# Designing a nanobody against a clostridial FeoA protein

The target is a FeoA family protein from an unclassified Clostridium. FeoA proteins are small components of bacterial ferrous iron uptake systems.

Target sequence: MIPITFMEEGKRVKIKDIKIDDKFSKRINEMGISKGSLVEIIKNDGDYMILGVSGSRFAISKMMAQKILSE

Starting nanobody (VHH): QVQLQESGGGLVQAGGSLRLSCAVSGSFLKIIEAGWYRQAPGKQREFVASIIGDVFTSYRDSVKGRFTISRDNAKNTVYLQMNSLKPEDTAVYYCNAEVRIRSRGPGSYDYWGQGTQVTVSS

This is the structural model for those sequences.
Amino acid sequence: MIPITFMEEGKRVKIKDIKIDDKFSKRINEMGISKGSLVEIIKNDGDYMILGVSGSRFAISKMMAQKILSE
Amino acid sequence: QVQLQESGGGLVQAGGSLRLSCAVSGSFLKIIEAGWYRQAPGKQREFVASIIGDVFTSYRDSVKGRFTISRDNAKNTVYLQMNSLKPEDTAVYYCNAEVRIRSRGPGSYDYWGQGTQVTVSS
């Protein structure tokens, strides 16, 4: 399993696991991201990523994105 | 040393407004992401709003259209404008920031404020 921070822009990845912590759990639920979700990597440079989830786009810091794991 | 200090809380009637401020102090810092969380007595802390960079905002569904997060980079200050307040918005509001400190390398660190009480009477 690999953090999504390593995924190239344009890739669509299936979430395998999400590392639990209190702050992150509360944020990720508001984005609609969970184990099994299909996520598109829209932008992956600098301090942020932009993810596509079910037709919506969300920004996430690299620190938080490192907690989201895919194949 | 990075510190976060919230202000602007208080008692307000339902339908009223408050503006929370979070001053982020420290040298050589850049705020990567900032946010507001809240906790009512006997409940778990919940996400309210976040801002990444200058423009990427996210909100809890129950506050969308009523609350606005913003930041002033010159003052390293994060704001939460709360309009149309309801009794269920009553909580301690916590500022949170992910900060990069130039003198400590490329990584970032997560900091929390001490909280400010918001009480909305019916």

The site on the target spans helices (F24, R27, E30, K62, M63), strands (Y48, I50, A59, I60, S61) and loops (K23, D47). Residues are numbered sequentially along each chain, not by an antibody scheme. Every structure and binding outcome here is a computer prediction, and none comes from an experiment.

Each step makes one or more swaps in the baseline, the best nanobody so far. Swaps carry forward only when the variant becomes the new baseline.

Step 1. F56Y+R102L+S108L. In CDR2, F56 rests against target I50 and A59. In CDR3, R102 has no lasting contact and S108 grazes target M63. The variant ranks higher and becomes the baseline. Y56 adds target Y48 to its partners, and L108 settles against M63. Elsewhere, binder E98 gains a salt bridge to target K23, while binder R60 loses one to target E30. The larger side chains at 56 and 108 probably cover the surface better, though no swap can be credited alone.

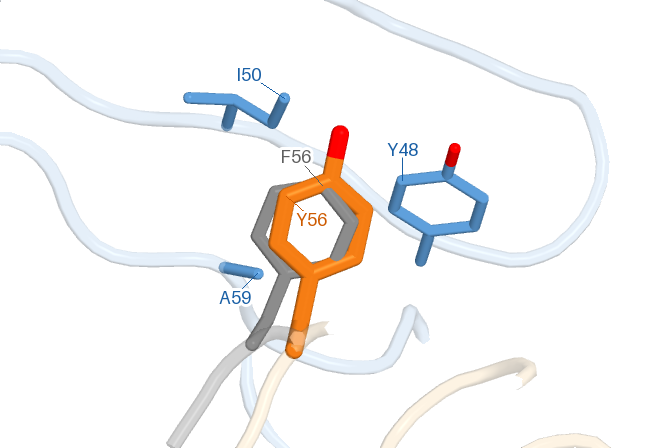
F56Y beside target Y48, I50 and A59, with the old side chain in gray, the new one in orange and target residues in blue. Dashes in these pictures mark polar contacts in a single prediction; the text counts only contacts that most of the models share.

Step 2. Y56F+N96L+L108S. Y56 lies on target Y48, I50 and A59, while in CDR3 N96 hydrogen-bonds to target K23 and L108 covers target M63. The predicted loss is large, and the nanobody can no longer be placed reliably. Since Y56F and L108S only restore starting residues, suspicion falls on leucine at 96, whose side chain cannot hydrogen-bond to lysine.

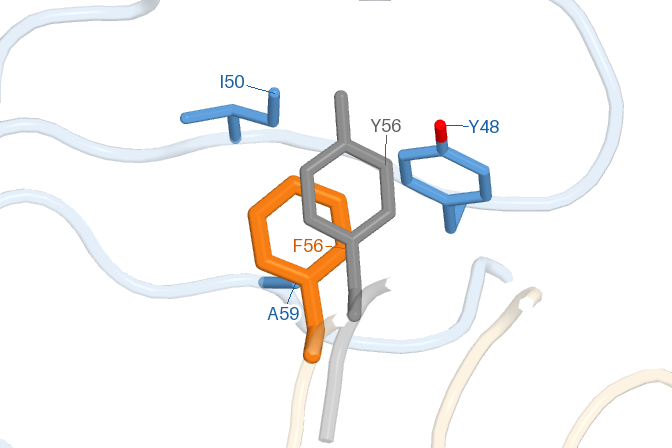
Y56F with target Y48, I50 and A59.

Step 3. I52V+L102R+L108S. I52 in CDR2 sits against target Y48, A59 and I60, L102 has no regular partner, and L108 meets target M63. This design ranks lower. V52 loses I60, S108 only brushes M63, and the bridge from binder E98 to target K23 disappears. Thinner packing at 52 and 108 is a plausible cause.

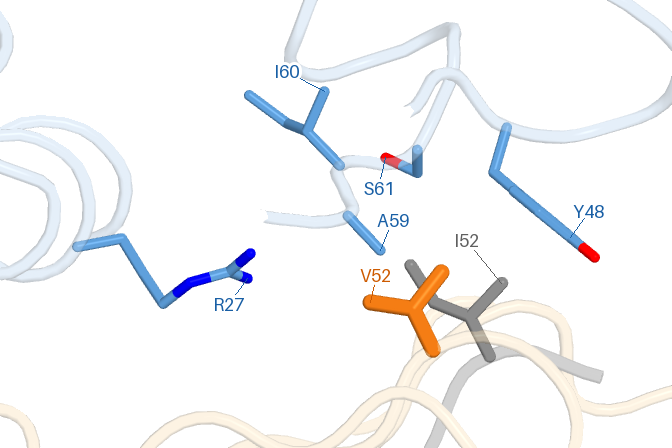
I52V among target R27, Y48, A59, I60 and S61.

Step 4. I52V, on its own, trims a carbon from the side chain facing target Y48, A59 and I60. It is expected to reduce affinity sharply. V52 still reaches the same residues, although binder Y37 loses a hydrogen bond to target R27. Isoleucine may fill the space better, but the contacts do not explain why this swap costs more alone than in step 3.

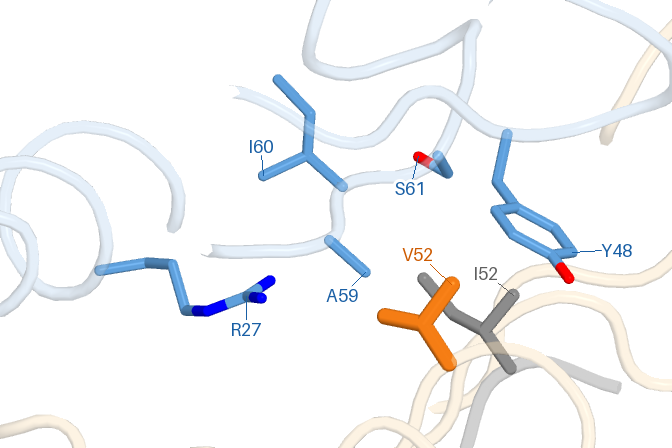
The single swap I52V, with target R27, Y48, A59, I60 and S61.

Step 5. E98Y changes a CDR3 glutamate that forms a salt bridge with target K23, hydrogen-bonds to target S61 and leans on target M63. The variant ranks far lower, with no dependable binding arrangement. Tyrosine removes the charge and adds bulk, and either could upset this polar spot.

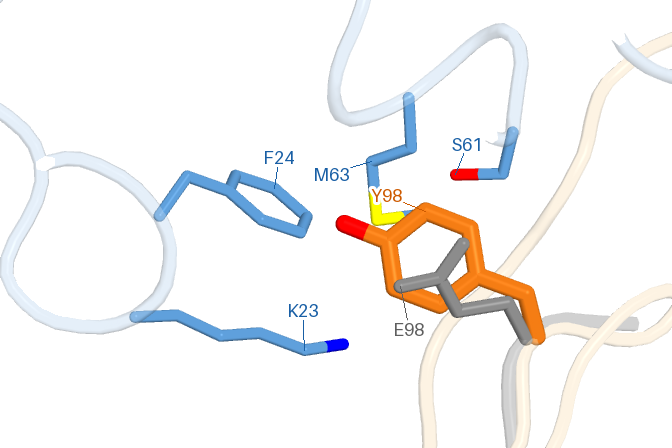
E98Y laid onto the baseline's pose, with target K23, F24, S61 and M63.

Step 6. Y56F+R100L+Y109F. Y56 contacts target Y48, I50 and A59. In CDR3, R100 forms a salt bridge with target D47 and Y109 skims target M63. The result is a large predicted loss, and the complex is too uncertain to read. Removing the positive charge beside D47 is a likely contributor, though the swaps are not separated here.

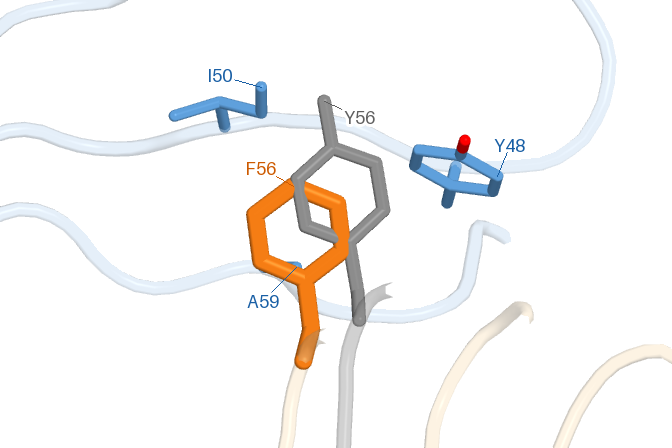
Y56F next to target Y48, I50 and A59.

Step 7. E98F replaces the glutamate that engages target K23, S61 and M63. Predicted affinity falls steeply, and no convincing complex emerges. Phenylalanine fares like tyrosine, which suggests that an uncharged ring is a poor substitute for the acid, with or without a hydroxyl.

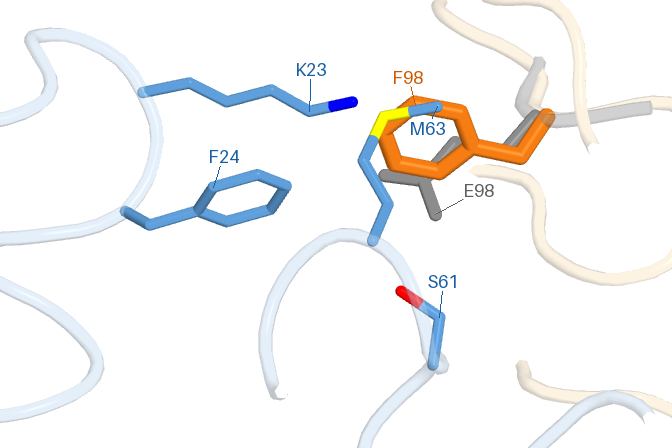
E98F overlaid on the baseline's pose, near target K23, F24, S61 and M63.

Step 8. E33R+N96D+E98V. E33 in CDR1 forms a salt bridge with target R27 and a hydrogen bond with target S61. N96 and E98 both hold target K23, and E98 also meets target S61 and M63. The design ranks far lower and has no trustworthy placement. Arginine at 33 would probably repel R27, and valine at 98 offers K23 no charge.

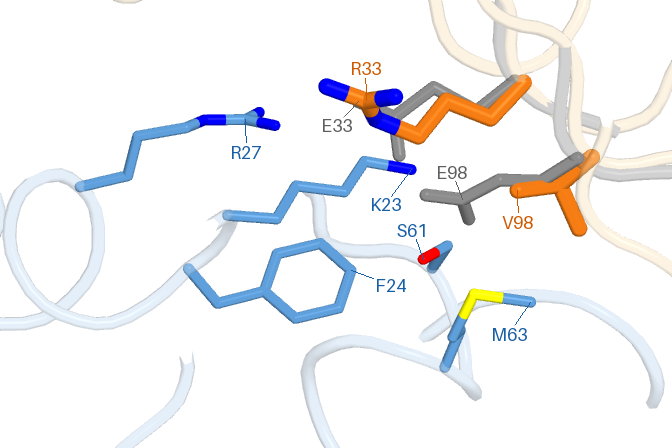
E33R and E98V laid onto the baseline's pose, with target K23, F24, R27, S61 and M63.

Step 9. A34V alters a CDR1 residue with no persistent target contact. It brings a predicted gain, so V34 joins the baseline. Valine makes no lasting contact either, and neighboring binder E33 stops packing against target S61 while keeping its hydrogen bond. The contacts do not explain the gain, though better packing within the nanobody is one possibility.

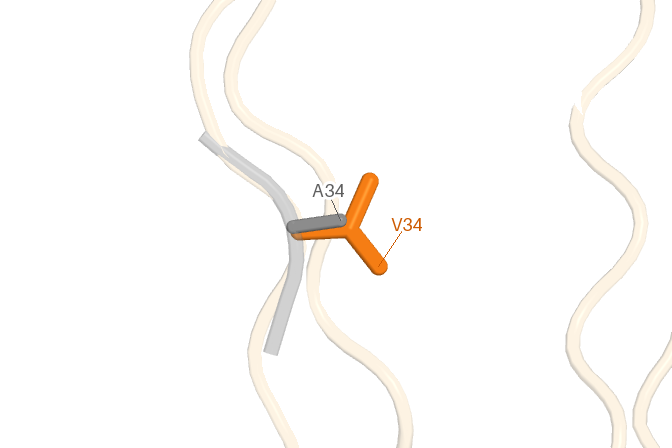
A34V, with no target residue close enough to draw.

Step 10. R100Y exchanges the arginine that pairs with target D47. The variant ranks far below the baseline. Y100 only grazes target G46 and D47, and the salt bridge is gone. Together with the leucine of step 6, this suggests that the position needs a positive charge, for which bulk is no substitute.

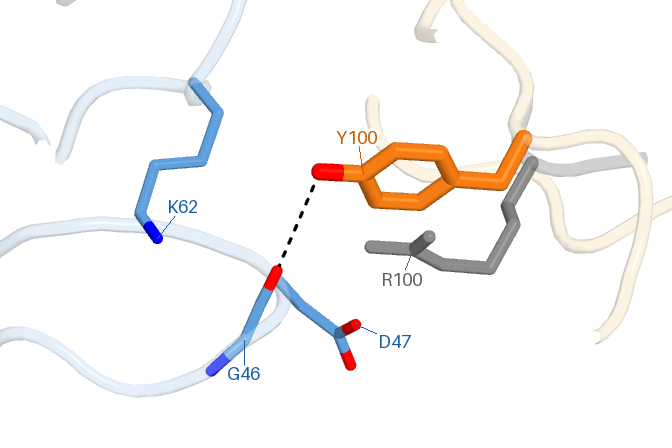
R100Y beside target G46, D47 and K62.

Step 11. Y109N replaces a ring that lightly touches target M63. The ranking is essentially unchanged, and the baseline keeps Y109. Asparagine makes the same glancing contact, so this side chain probably contributes little to the interface.

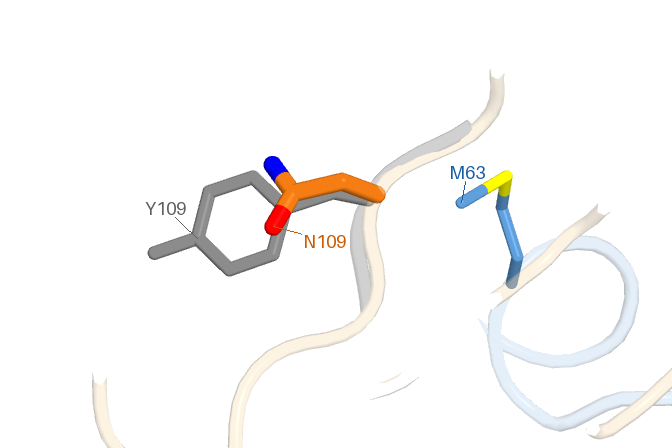
Y109N near target M63.

Step 12. E33Q turns the acid that bonds to target R27 and S61 into an amide. A large predicted loss follows, leaving the nanobody's position uncertain. Glutamine has nearly the same shape and can still form hydrogen bonds, so the negative charge facing R27 appears to be what matters.

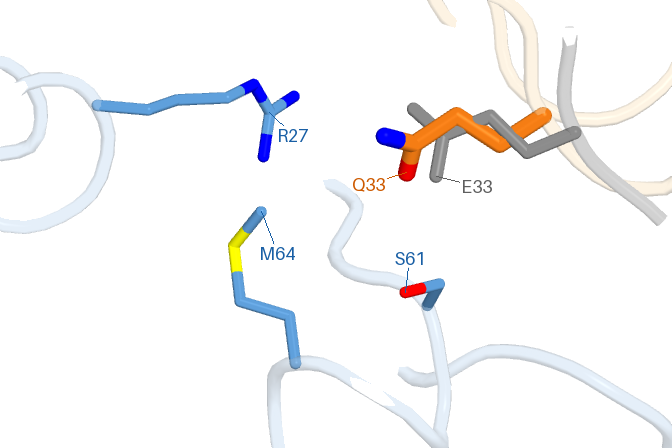
E33Q with target R27, S61 and M64.

Step 13. I32L+S50Y+Y109H. I32 in CDR1 rests on target D47, S50 in CDR2 hydrogen-bonds to target R27, and Y109 brushes target M63. The combination is expected to reduce affinity greatly. L32 and H109 keep the old contacts. Y50 trades its hydrogen bond to R27 for one to the backbone of target A59 and presses on target R27 and M31, while binder D110 loses its salt bridge to target K23. The large ring may disturb the nearby charge pairs, despite making new contacts of its own.

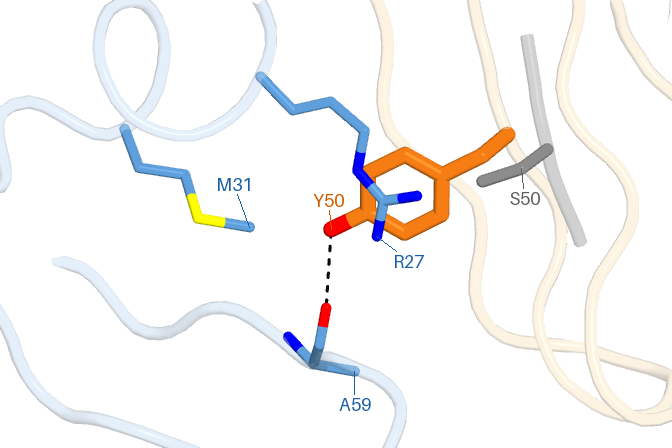
S50Y among target R27, M31 and A59.

Step 14. V34A+P106R+L108S. V34 has no steady partner on the target, P106 in CDR3 skims target D47, and L108 lies against target K62 and M63. This variant ranks much lower. Neither A34 nor R106 holds a contact, and S108 hardly reaches M63. The links from binder S50 to target R27 and from binder E98 to target K23 also vanish. Undoing step 9 and shrinking the side chain at 108 probably both contribute.

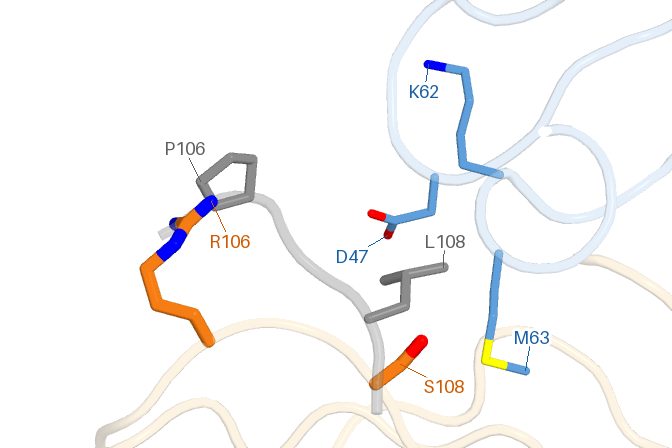
L108S and P106R with target D47, K62 and M63.

Step 15. N96S+E98R+D110H. These CDR3 residues all engage target K23, N96 through a hydrogen bond and the acids through salt bridges. Both acids also touch target M63. The predicted loss is severe, with no credible docking. An acidic cluster now carries a positive charge, which would be expected to repel the lysine.

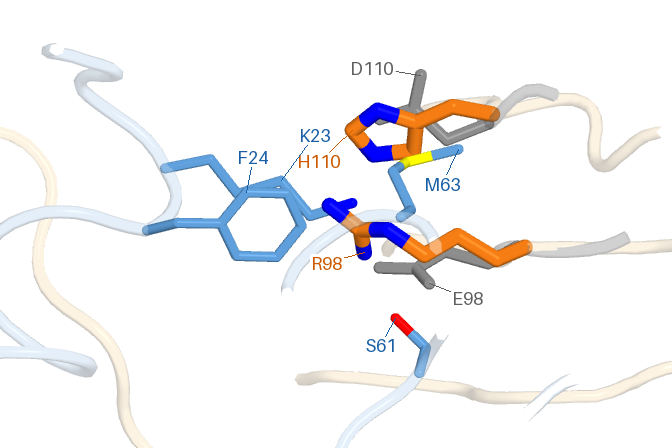
E98R and D110H laid onto the baseline's pose, with target K23, F24, S61 and M63.

Step 16. S50T+N96E+Y109R. S50 and N96 hydrogen-bond to target R27 and K23 respectively, and Y109 grazes target M63. The design ranks far lower. E96 forms a salt bridge with K23, but T50 scarcely touches R27, and R109 remains marginal. The lost hydrogen bond or crowding around K23 may outweigh the added charge pair.

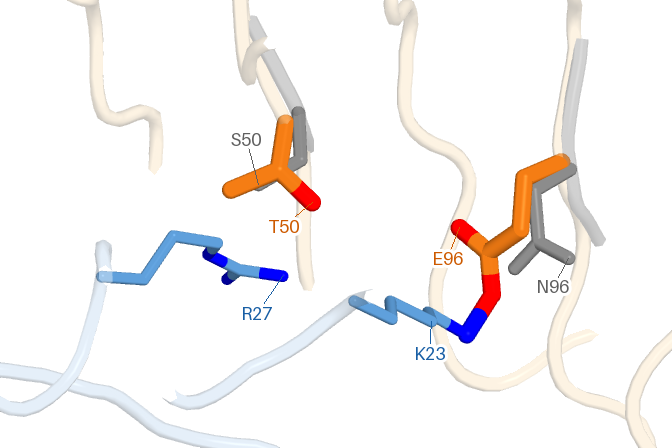
N96E and S50T beside target K23 and R27.

Step 17. F28G removes a CDR1 ring that has no lasting target contact. The swap is expected to enhance affinity and is carried forward. G28 makes no steady contact either, so the interface offers no explanation. Glycine might let the loop adopt a more comfortable shape.

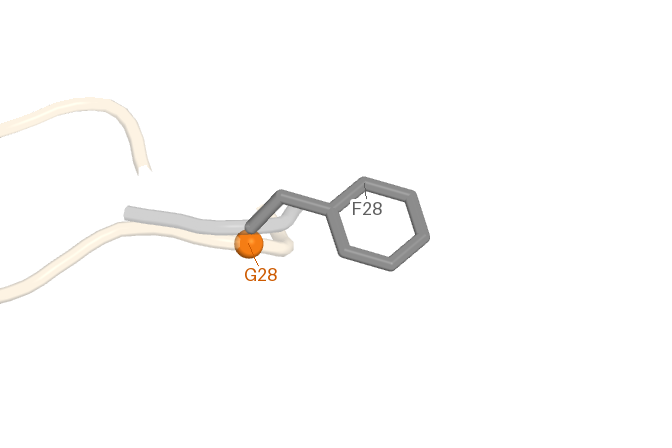
F28G, with no target residue near enough to show.

The best design overall is F28G+A34V+F56Y+R102L+S108L. It ranks far higher than the start, and its interface is predicted with confidence.

Final sequence: QVQLQESGGGLVQAGGSLRLSCAVSGSGLKIIEVGWYRQAPGKQREFVASIIGDVYTSYRDSVKGRFTISRDNAKNTVYLQMNSLKPEDTAVYYCNAEVRILSRGPGLYDYWGQGTQVTVSS

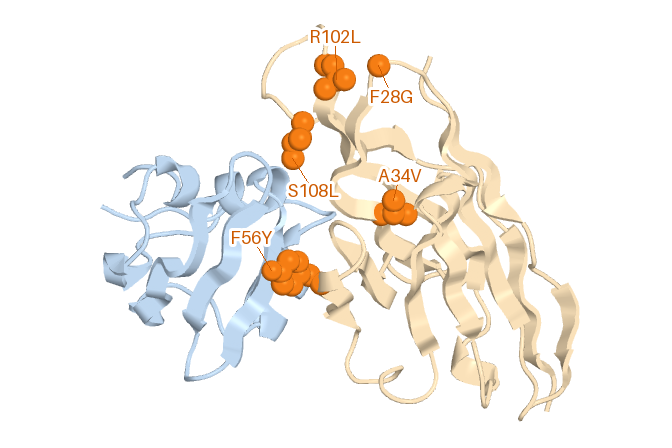
The whole final complex, with the target in pale blue, the binder in pale orange and side chains that differ from the start as orange spheres.

What this target wants from a binder, according to the predictions, is above all matched charge. They favor glutamate at binder position 33 facing target R27, and arginine at 100 facing target D47, which binder K30 also pairs with. Around target K23, they favor binder E98 and D110 alongside a neutral, polar N96. Single swaps make the case strongest at 33, 98 and 100.

Around those charges, the predictions favor close packing, with isoleucine at binder position 52 against target Y48, A59 and I60. Combined swaps also point to tyrosine at 56 on the same strands, leucine at 108 on target M63 and a small serine at 50 beside target R27. Binder V34 and G28 help without steady target contact, and position 109 tolerates asparagine. The changes to avoid are neutralizing or reversing the paired charges, shortening I52 and, less certainly, shrinking L108 or enlarging S50.